The target was a DUF2007 domain-containing protein from Bacteroidota, modelled as this sequence: MKEQGWSLVFSTDKPFEAEIIKQMLSTNGIEAVVLNKRDSSYPSIGEAEIYVTPEDETKAKKLIEGL

The starting design was a minibinder of 94 residues: SLSDAELERRLDEALLKAFMAARKAKALGRETPELARAKRDFKRLVAENGVDPTMLNRELERMLAAVRRNLNEAFRIFIRLVKLIEEGVRRRRQ

Backbone model:
Amino acid sequence: MKEQGWSLVFSTDKPFEAEIIKQMLSTNGIEAVVLNKRDSSYPSIGEAEIYVTPEDETKAKKLIEGL
Amino acid sequence: SLSDAELERRLDEALLKAFMAARKAKALGRETPELARAKRDFKRLVAENGVDPTMLNRELERMLAAVRRNLNEAFRIFIRLVKLIEEGVRRRRQ
Repeated sequence: MKEQGWSLVFSTDKPFEAEIIKQMLSTNGIEAVVLNKRDSSYPSIGEAEIYVTPEDETKAKKLIEGL
Repeated sequence: SLSDAELERRLDEALLKAFMAARKAKALGRETPELARAKRDFKRLVAENGVDPTMLNRELERMLAAVRRNLNEAFRIFIRLVKLIEEGVRRRRQ
């Protein structure tokens, strides 16, 4: 419910990649949150997602596309 | 002998370490032993495990130079390097 104000802009199965994208967005003035969707019982495979506010979604997607 | 997956993981980690060391060196305004070591460790992993060094080492140097000059370009090269590492590791068996 409270997370309805965040928009998904990137997904990867390499969490370190998500951290780099978060750093790039921060450098460009965009606050981002990384969500690691690993299974806590069997941490063998994870997917990481990056969320930004809706206000930043378009700019964030353009920056990511330029990679 | 490292499996493809483990070698890729180690190269990805070494790449990240080199990138972060370069950002720290830029913040300090000088080259650092940490950055020099991170570069050598990446290049050593490439050479010792039969991965073609030509593109990887060149793009690593370009990325590290970009950290000082144009951080957005450095991010682009970083993401390209992740893909080049995967391809380079896979090709070592050809």

The site was mostly helical, running from target Phe16 to Asn28, with Gly66 and the loop residues Lys14 and Leu67 also taking part. It mixed nonpolar side chains, such as Phe16, Ile20 and Met24, with polar ones, such as Glu17, Gln23 and Thr27. The binder met it with helices 1 and 4.

All structures and outcomes were computed predictions, and none was measured in a laboratory. Each trial was made from, and compared with, the best design so far, called the reference.

## Trial 1: Leu16Phe

The predicted effect of Leu16Phe on binding was a gain. In helix 1, the leucine had rested against target Ile20. The phenylalanine kept that contact and also reached target Phe16 and Glu19, so the broader ring probably helped by covering more of the target helix. The mutation was carried forward.

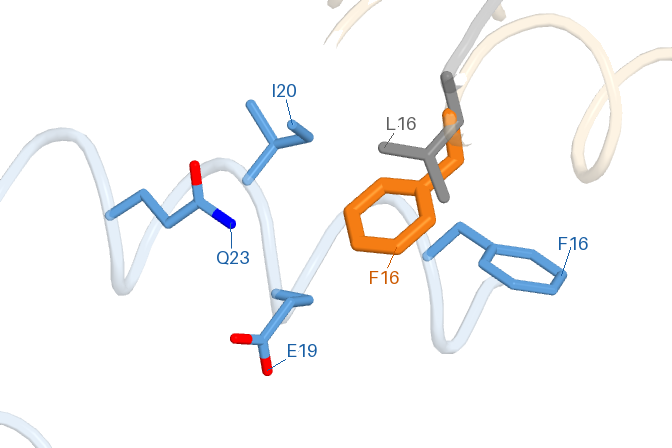
Leu16Phe is shown with target Phe16, Glu19, Ile20 and Gln23, the old side chain in gray, the new one in orange and target residues in blue. In every panel, a dashed line is a polar contact in that particular model; some don't hold up in repeat predictions, and the text doesn't count them.

## Trial 2: Phe19Asp

Phe19Asp, compared with the reference, was predicted to reduce affinity sharply. Binder Phe19 had lain against target Ile20, and the variant could not be placed on the target with confidence. A short, charged side chain was presumably a poor partner for isoleucine, which cannot replace the water a carboxylate sheds on burial.

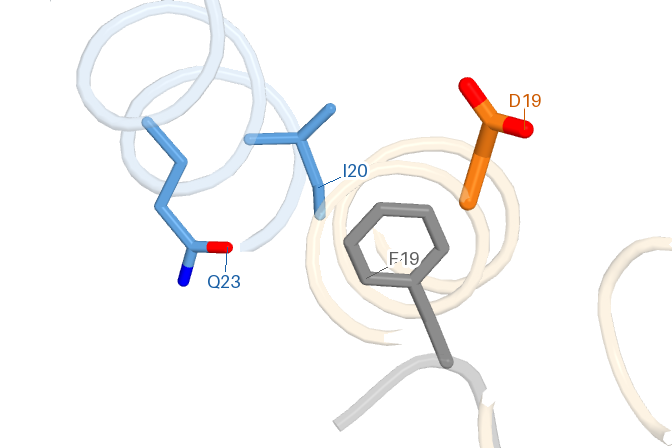
Phe19Asp is laid onto the earlier design's pose, beside target Ile20 and Gln23.

## Trial 3: Glu13Arg

Glu13Arg, in helix 1, was predicted to disfavor binding. The glutamate had leaned on target Phe16, whereas the arginine found no lasting partner. Charged side chains can pack through their methylene groups, and the loss of such packing may have been the cost.

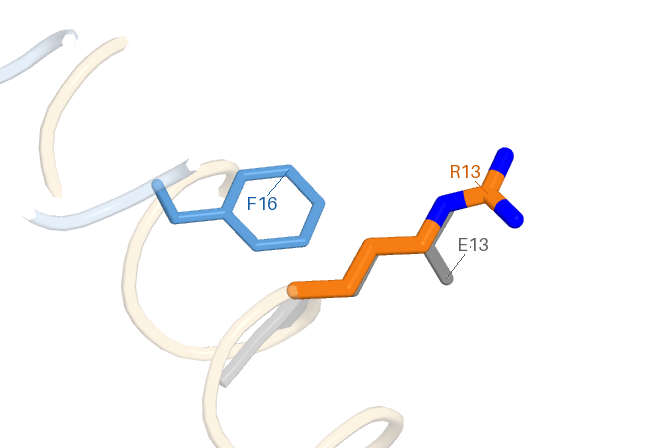
Glu13Arg is shown with target Phe16.

## Trial 4: Phe78Arg

Following Phe78Arg, the modelled complex was far less stable. Binder Phe78 had met target Ile20 from helix 4, and with arginine no reliable arrangement emerged. As at binder position 19, exchanging a ring for a charge beside this isoleucine probably disrupted hydrophobic packing.

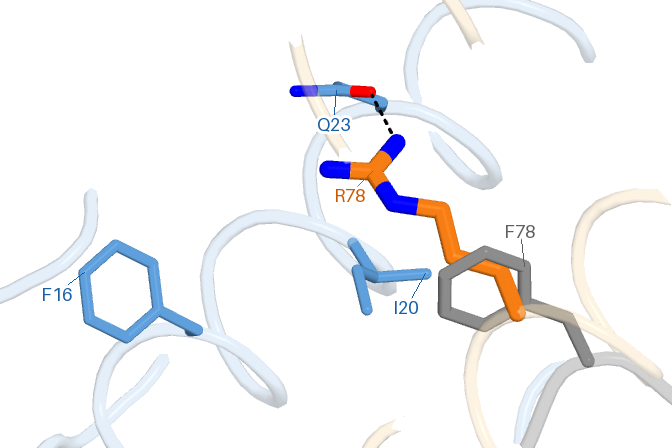
Phe78Arg is shown with target Phe16, Ile20 and Gln23.

## Trial 5: Ile79Tyr

The binding prediction for Ile79Tyr was a loss. The isoleucine in helix 4 had fitted against target Glu17 and Ile21. The tyrosine met target Leu67 instead, and binder Val82 parted from target Lys14, suggesting that the ring was too large for the original space.

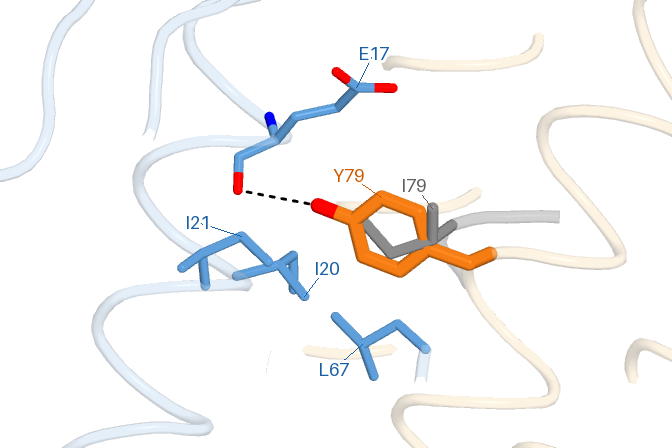
Ile79Tyr is shown with target Glu17, Ile20, Ile21 and Leu67.

## Trial 6: Arg23Lys/Lys24Arg

Arg23Lys/Lys24Arg was predicted to enhance affinity greatly over the reference. In helix 1, Arg23 had formed a hydrogen bond with target Gln23, which the lysine only grazed. Binder position 24 had no steady contact before or after. Binder Phe16 gained contact with target Gln23, while binder Asp12 lost its salt bridge to target Lys14 and binder Asn72 its hydrogen bond to target Asn28.

These contacts did not readily explain so large a gain, and neither mutation could be credited alone. Both were carried forward.

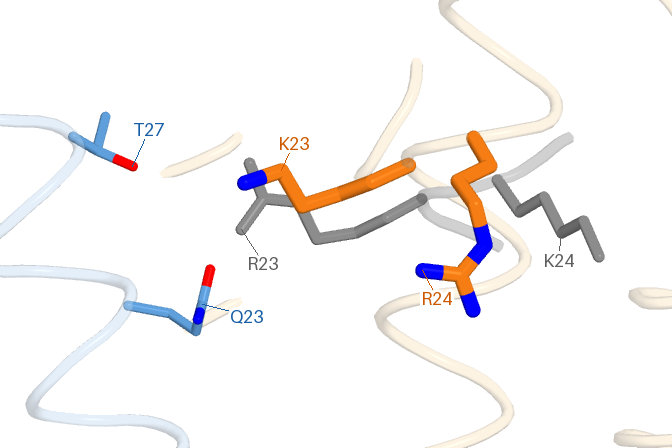
Arg23Lys/Lys24Arg is shown with target Gln23 and Thr27.

## Trial 7: Glu8Asn

Glu8Asn, early in helix 1, favored binding in the prediction. The glutamate, salt-bridged to target Lys14 in the starting design, by now only brushed it, as did the asparagine. Binder Glu86 came to rest against that lysine, so the benefit may have been indirect. This variant became the reference.

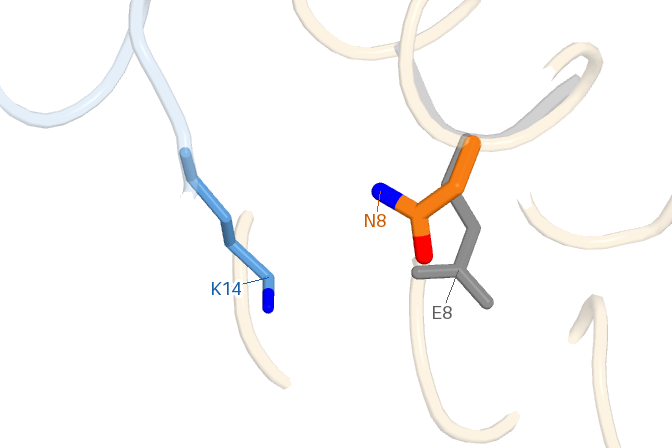
Glu8Asn is shown with target Lys14.

## Trial 8: Phe75Trp

Following Phe75Trp, the complex was predicted to be much less stable. Phe75, in helix 4, had nestled among target Ile20, Gln23, Met24 and Thr27. The variant gave no dependable binding geometry. Since tryptophan is also aromatic, its size or shape was the likely difficulty.

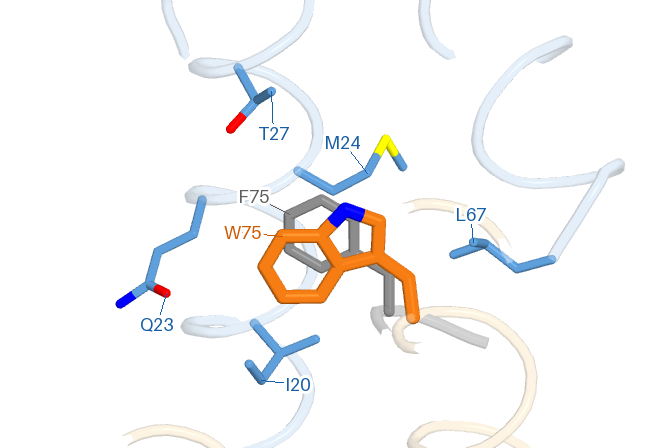
Phe75Trp is shown with target Ile20, Gln23, Met24, Thr27 and Leu67.

## Trial 9: Lys23Asp

The computed result for Lys23Asp was a loss of binding. In the current reference, binder Lys23 donated a hydrogen bond to target Gln23. Aspartate hardly reached that glutamine, and binder Phe16 lost contact with it too. The shorter side chain and its lack of a donor plausibly accounted for the decline.

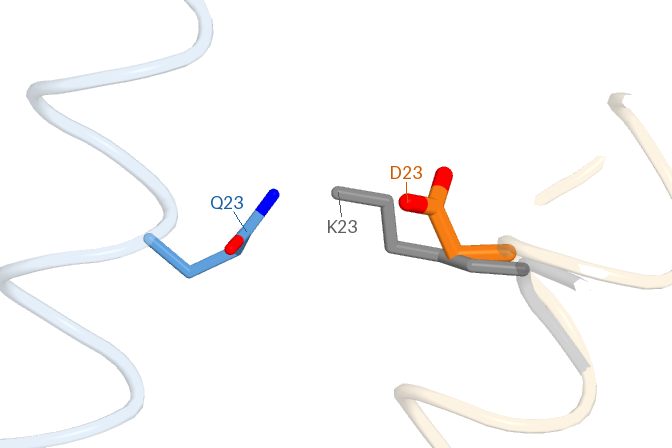
Lys23Asp is shown with target Gln23.

## Trial 10: Met20Leu

Relative to the reference, Met20Leu was predicted to lower affinity greatly. The methionine in helix 1 had lain along target Gln23, which leucine scarcely met. Binder Phe16 also left that glutamine, and binder Glu13 left target Phe16. Branched leucine apparently lacked the reach of the flexible methionine.

Contacts from the starting design returned without making up the loss: binder Asp12, Asn72 and Phe78 rejoined target Lys14, Asn28 and Phe16, respectively.

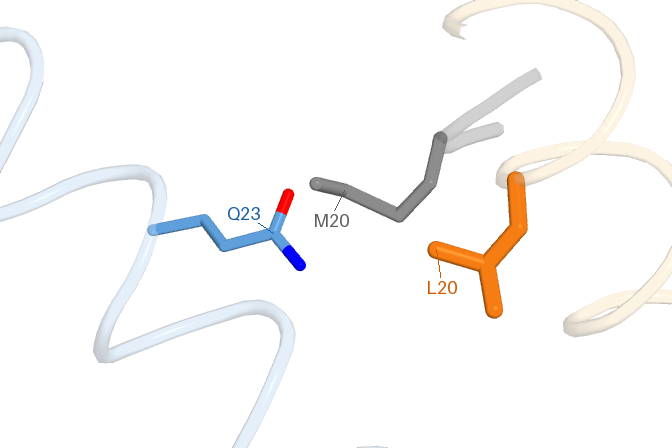
Met20Leu is shown with target Gln23.

## Trial 11: Asp12Phe/Lys23His

Asp12Phe/Lys23His, within helix 1, strongly disfavored predicted binding. Binder Asp12 had sat against target Phe16, and binder Lys23 had hydrogen-bonded to target Gln23. The variant's placement was too uncertain to assign new contacts, and either mutation, or both, could have been responsible.

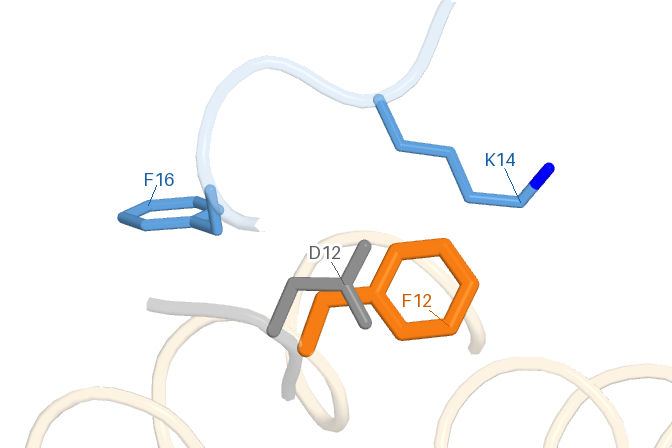
Asp12Phe is shown with target Lys14 and Phe16.

## Trial 12: Met20Asn

After Met20Asn, the computed complex was far less stable. Asparagine made only glancing contact with target Gln23. The surrounding contacts shifted as they had with leucine, and binder Glu86 also stopped packing against target Lys14. Similar results from a polar and a nonpolar replacement suggested that length and shape mattered here.

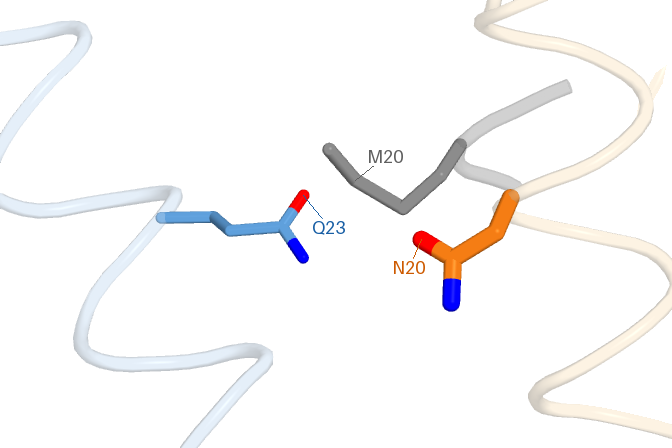
Met20Asn is shown with target Gln23.

## Trial 13: Phe78Asn/Glu86Trp

The prediction for Phe78Asn/Glu86Trp was a large loss of binding. In helix 4, Asn78 still touched target Ile20, but Trp86 merely skimmed target Lys14, where the glutamate had both packed and formed a salt bridge. Target Ile20 lost binder Phe75 and gained binder Ile79, while binder Phe19 reached target Gln23. The missing ring and the missing charge were both plausible causes, and the trial did not separate them.

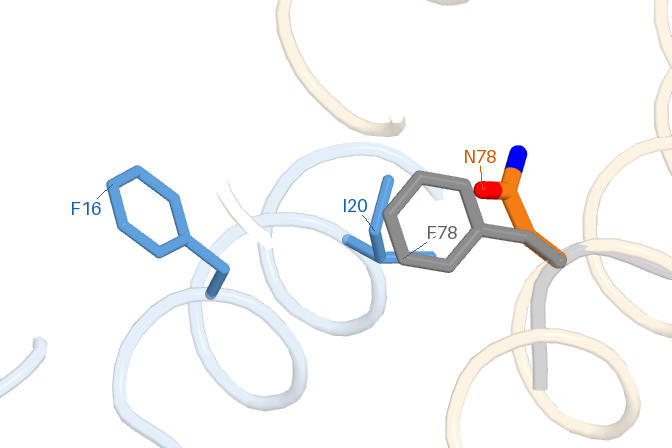
Phe78Asn is shown with target Phe16 and Ile20.

## Trial 14: Asn72Leu

Asn72Leu was predicted to preserve affinity at about the level of the reference. In helix 4, a marginal contact with target Asn28 gave way to an equally marginal one with target Leu67. Neither side chain seemed to contribute much, and the mutation was not kept.

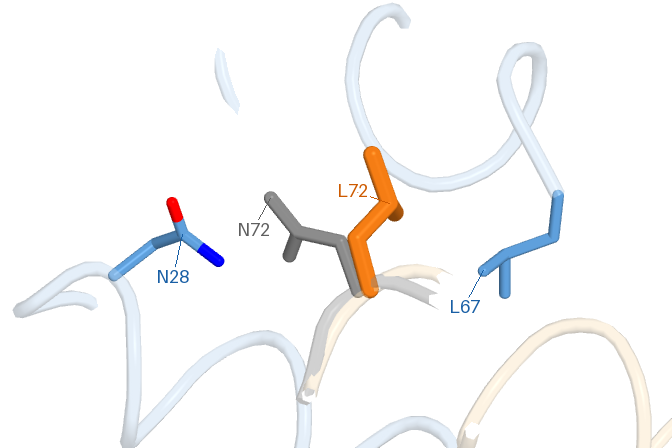
Asn72Leu is shown with target Asn28 and Leu67.

## Trial 15: Glu13Tyr/Met20His

Glu13Tyr/Met20His, on the binding face of helix 1, was predicted to disfavor binding strongly. The tyrosine maintained packing against target Phe16, and the histidine replaced methionine's packing against target Gln23 with a hydrogen bond. Binder Phe16 and Lys23 lost their hold on that glutamine, and binder Phe75 left target Thr27. A new salt bridge from binder Lys83 to target Glu17 evidently did not compensate. Neither mutation was tested alone.

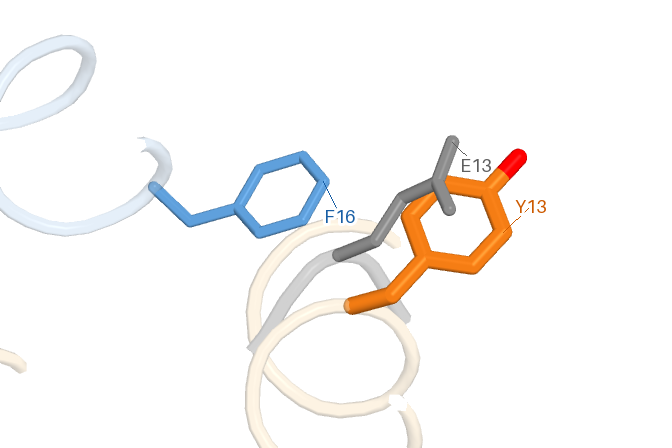
Glu13Tyr is shown with target Phe16.

## Trial 16: Met20His/Lys23Leu

Following Met20His/Lys23Leu, the modelled complex was much less stable. Histidine again hydrogen-bonded to target Gln23, while leucine gave up the lysine's bond and found no steady contact. Binder Phe16 withdrew from target Glu19 and Gln23, binder Glu13 left target Phe16, and the contacts regained with Met20Leu returned. Poorer packing around the glutamine was a likely cause, though each mutation's share was unknown.

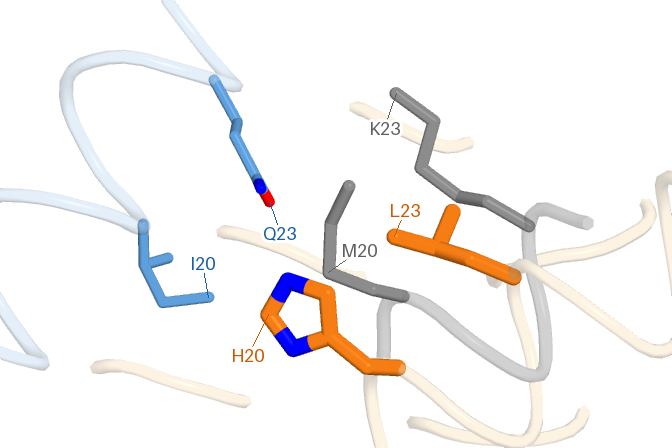
Met20His/Lys23Leu is shown with target Ile20 and Gln23.

## Trial 17: Glu13Thr

The predicted effect of Glu13Thr was a large loss of binding. Unlike glutamate, threonine did not engage target Phe16. Binder Phe16 and Met20 came away from target Gln23, and binder Phe75 from target Thr27, while the same starting contacts reappeared. The short, branched residue, which also suits a helix less well, may have changed how helix 1 sat on the target.

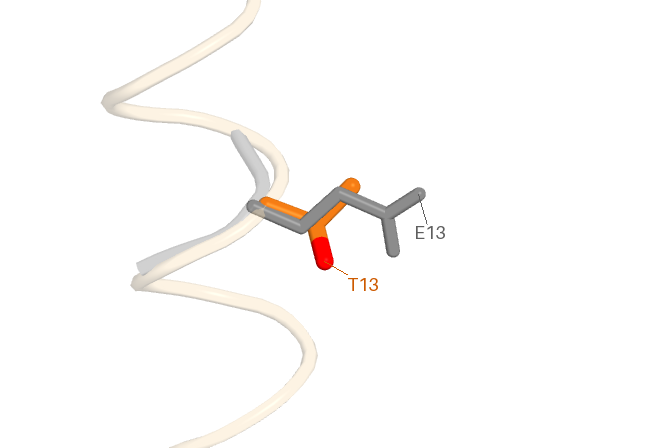
Glu13Thr is shown with the old binder laid onto the new pose, and no target residue is near enough to be drawn.

## The final design

The best design carried Glu8Asn/Leu16Phe/Arg23Lys/Lys24Arg. Its interface was confidently modelled, and its predicted binding was far better than that of the starting design.

Its sequence was: SLSDAELNRRLDEALFKAFMAAKRAKALGRETPELARAKRDFKRLVAENGVDPTMLNRELERMLAAVRRNLNEAFRIFIRLVKLIEEGVRRRRQ

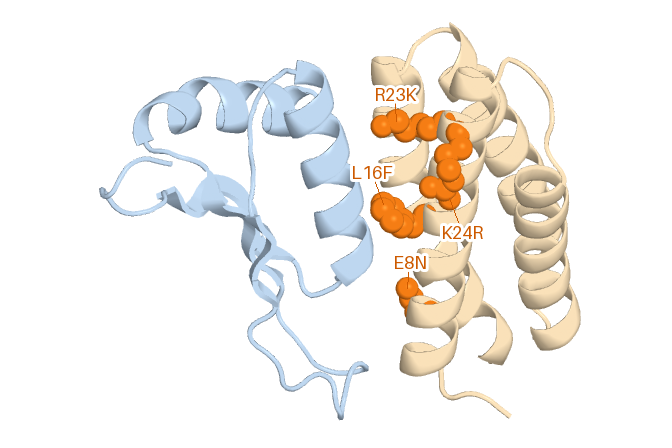
The whole final complex is shown with the target in pale blue, the binder in pale orange and the side chains that differ from the start as orange spheres.

The predictions favored a cluster of phenylalanines, at binder positions 16, 19, 75 and 78, around target Ile20. Introducing a charge at 19 or 78 was very costly. Added bulk helped at 16, but tryptophan at 75 and tyrosine in place of Ile79 were disfavored, so each side chain apparently had to match its space.

Around target Gln23, they favored packing by binder Phe16 and Met20, with a hydrogen bond from binder Lys23, which had entered together with Arg24. Every variant that replaced Met20 fared far worse, and aspartate at 23 was also a loss. Beside target Phe16, binder Glu13 was preferred to arginine or threonine. Near target Lys14, asparagine was preferred to glutamate at binder position 8, and binder Glu86 supplied the salt bridge, though its contribution was never isolated. Binder position 72 accepted either asparagine or leucine.

Several variants gained hydrogen bonds or salt bridges while losing predicted affinity. The predictions therefore favored keeping the close fit over target Phe16, Ile20 and Gln23, and avoiding polar contacts made at its expense.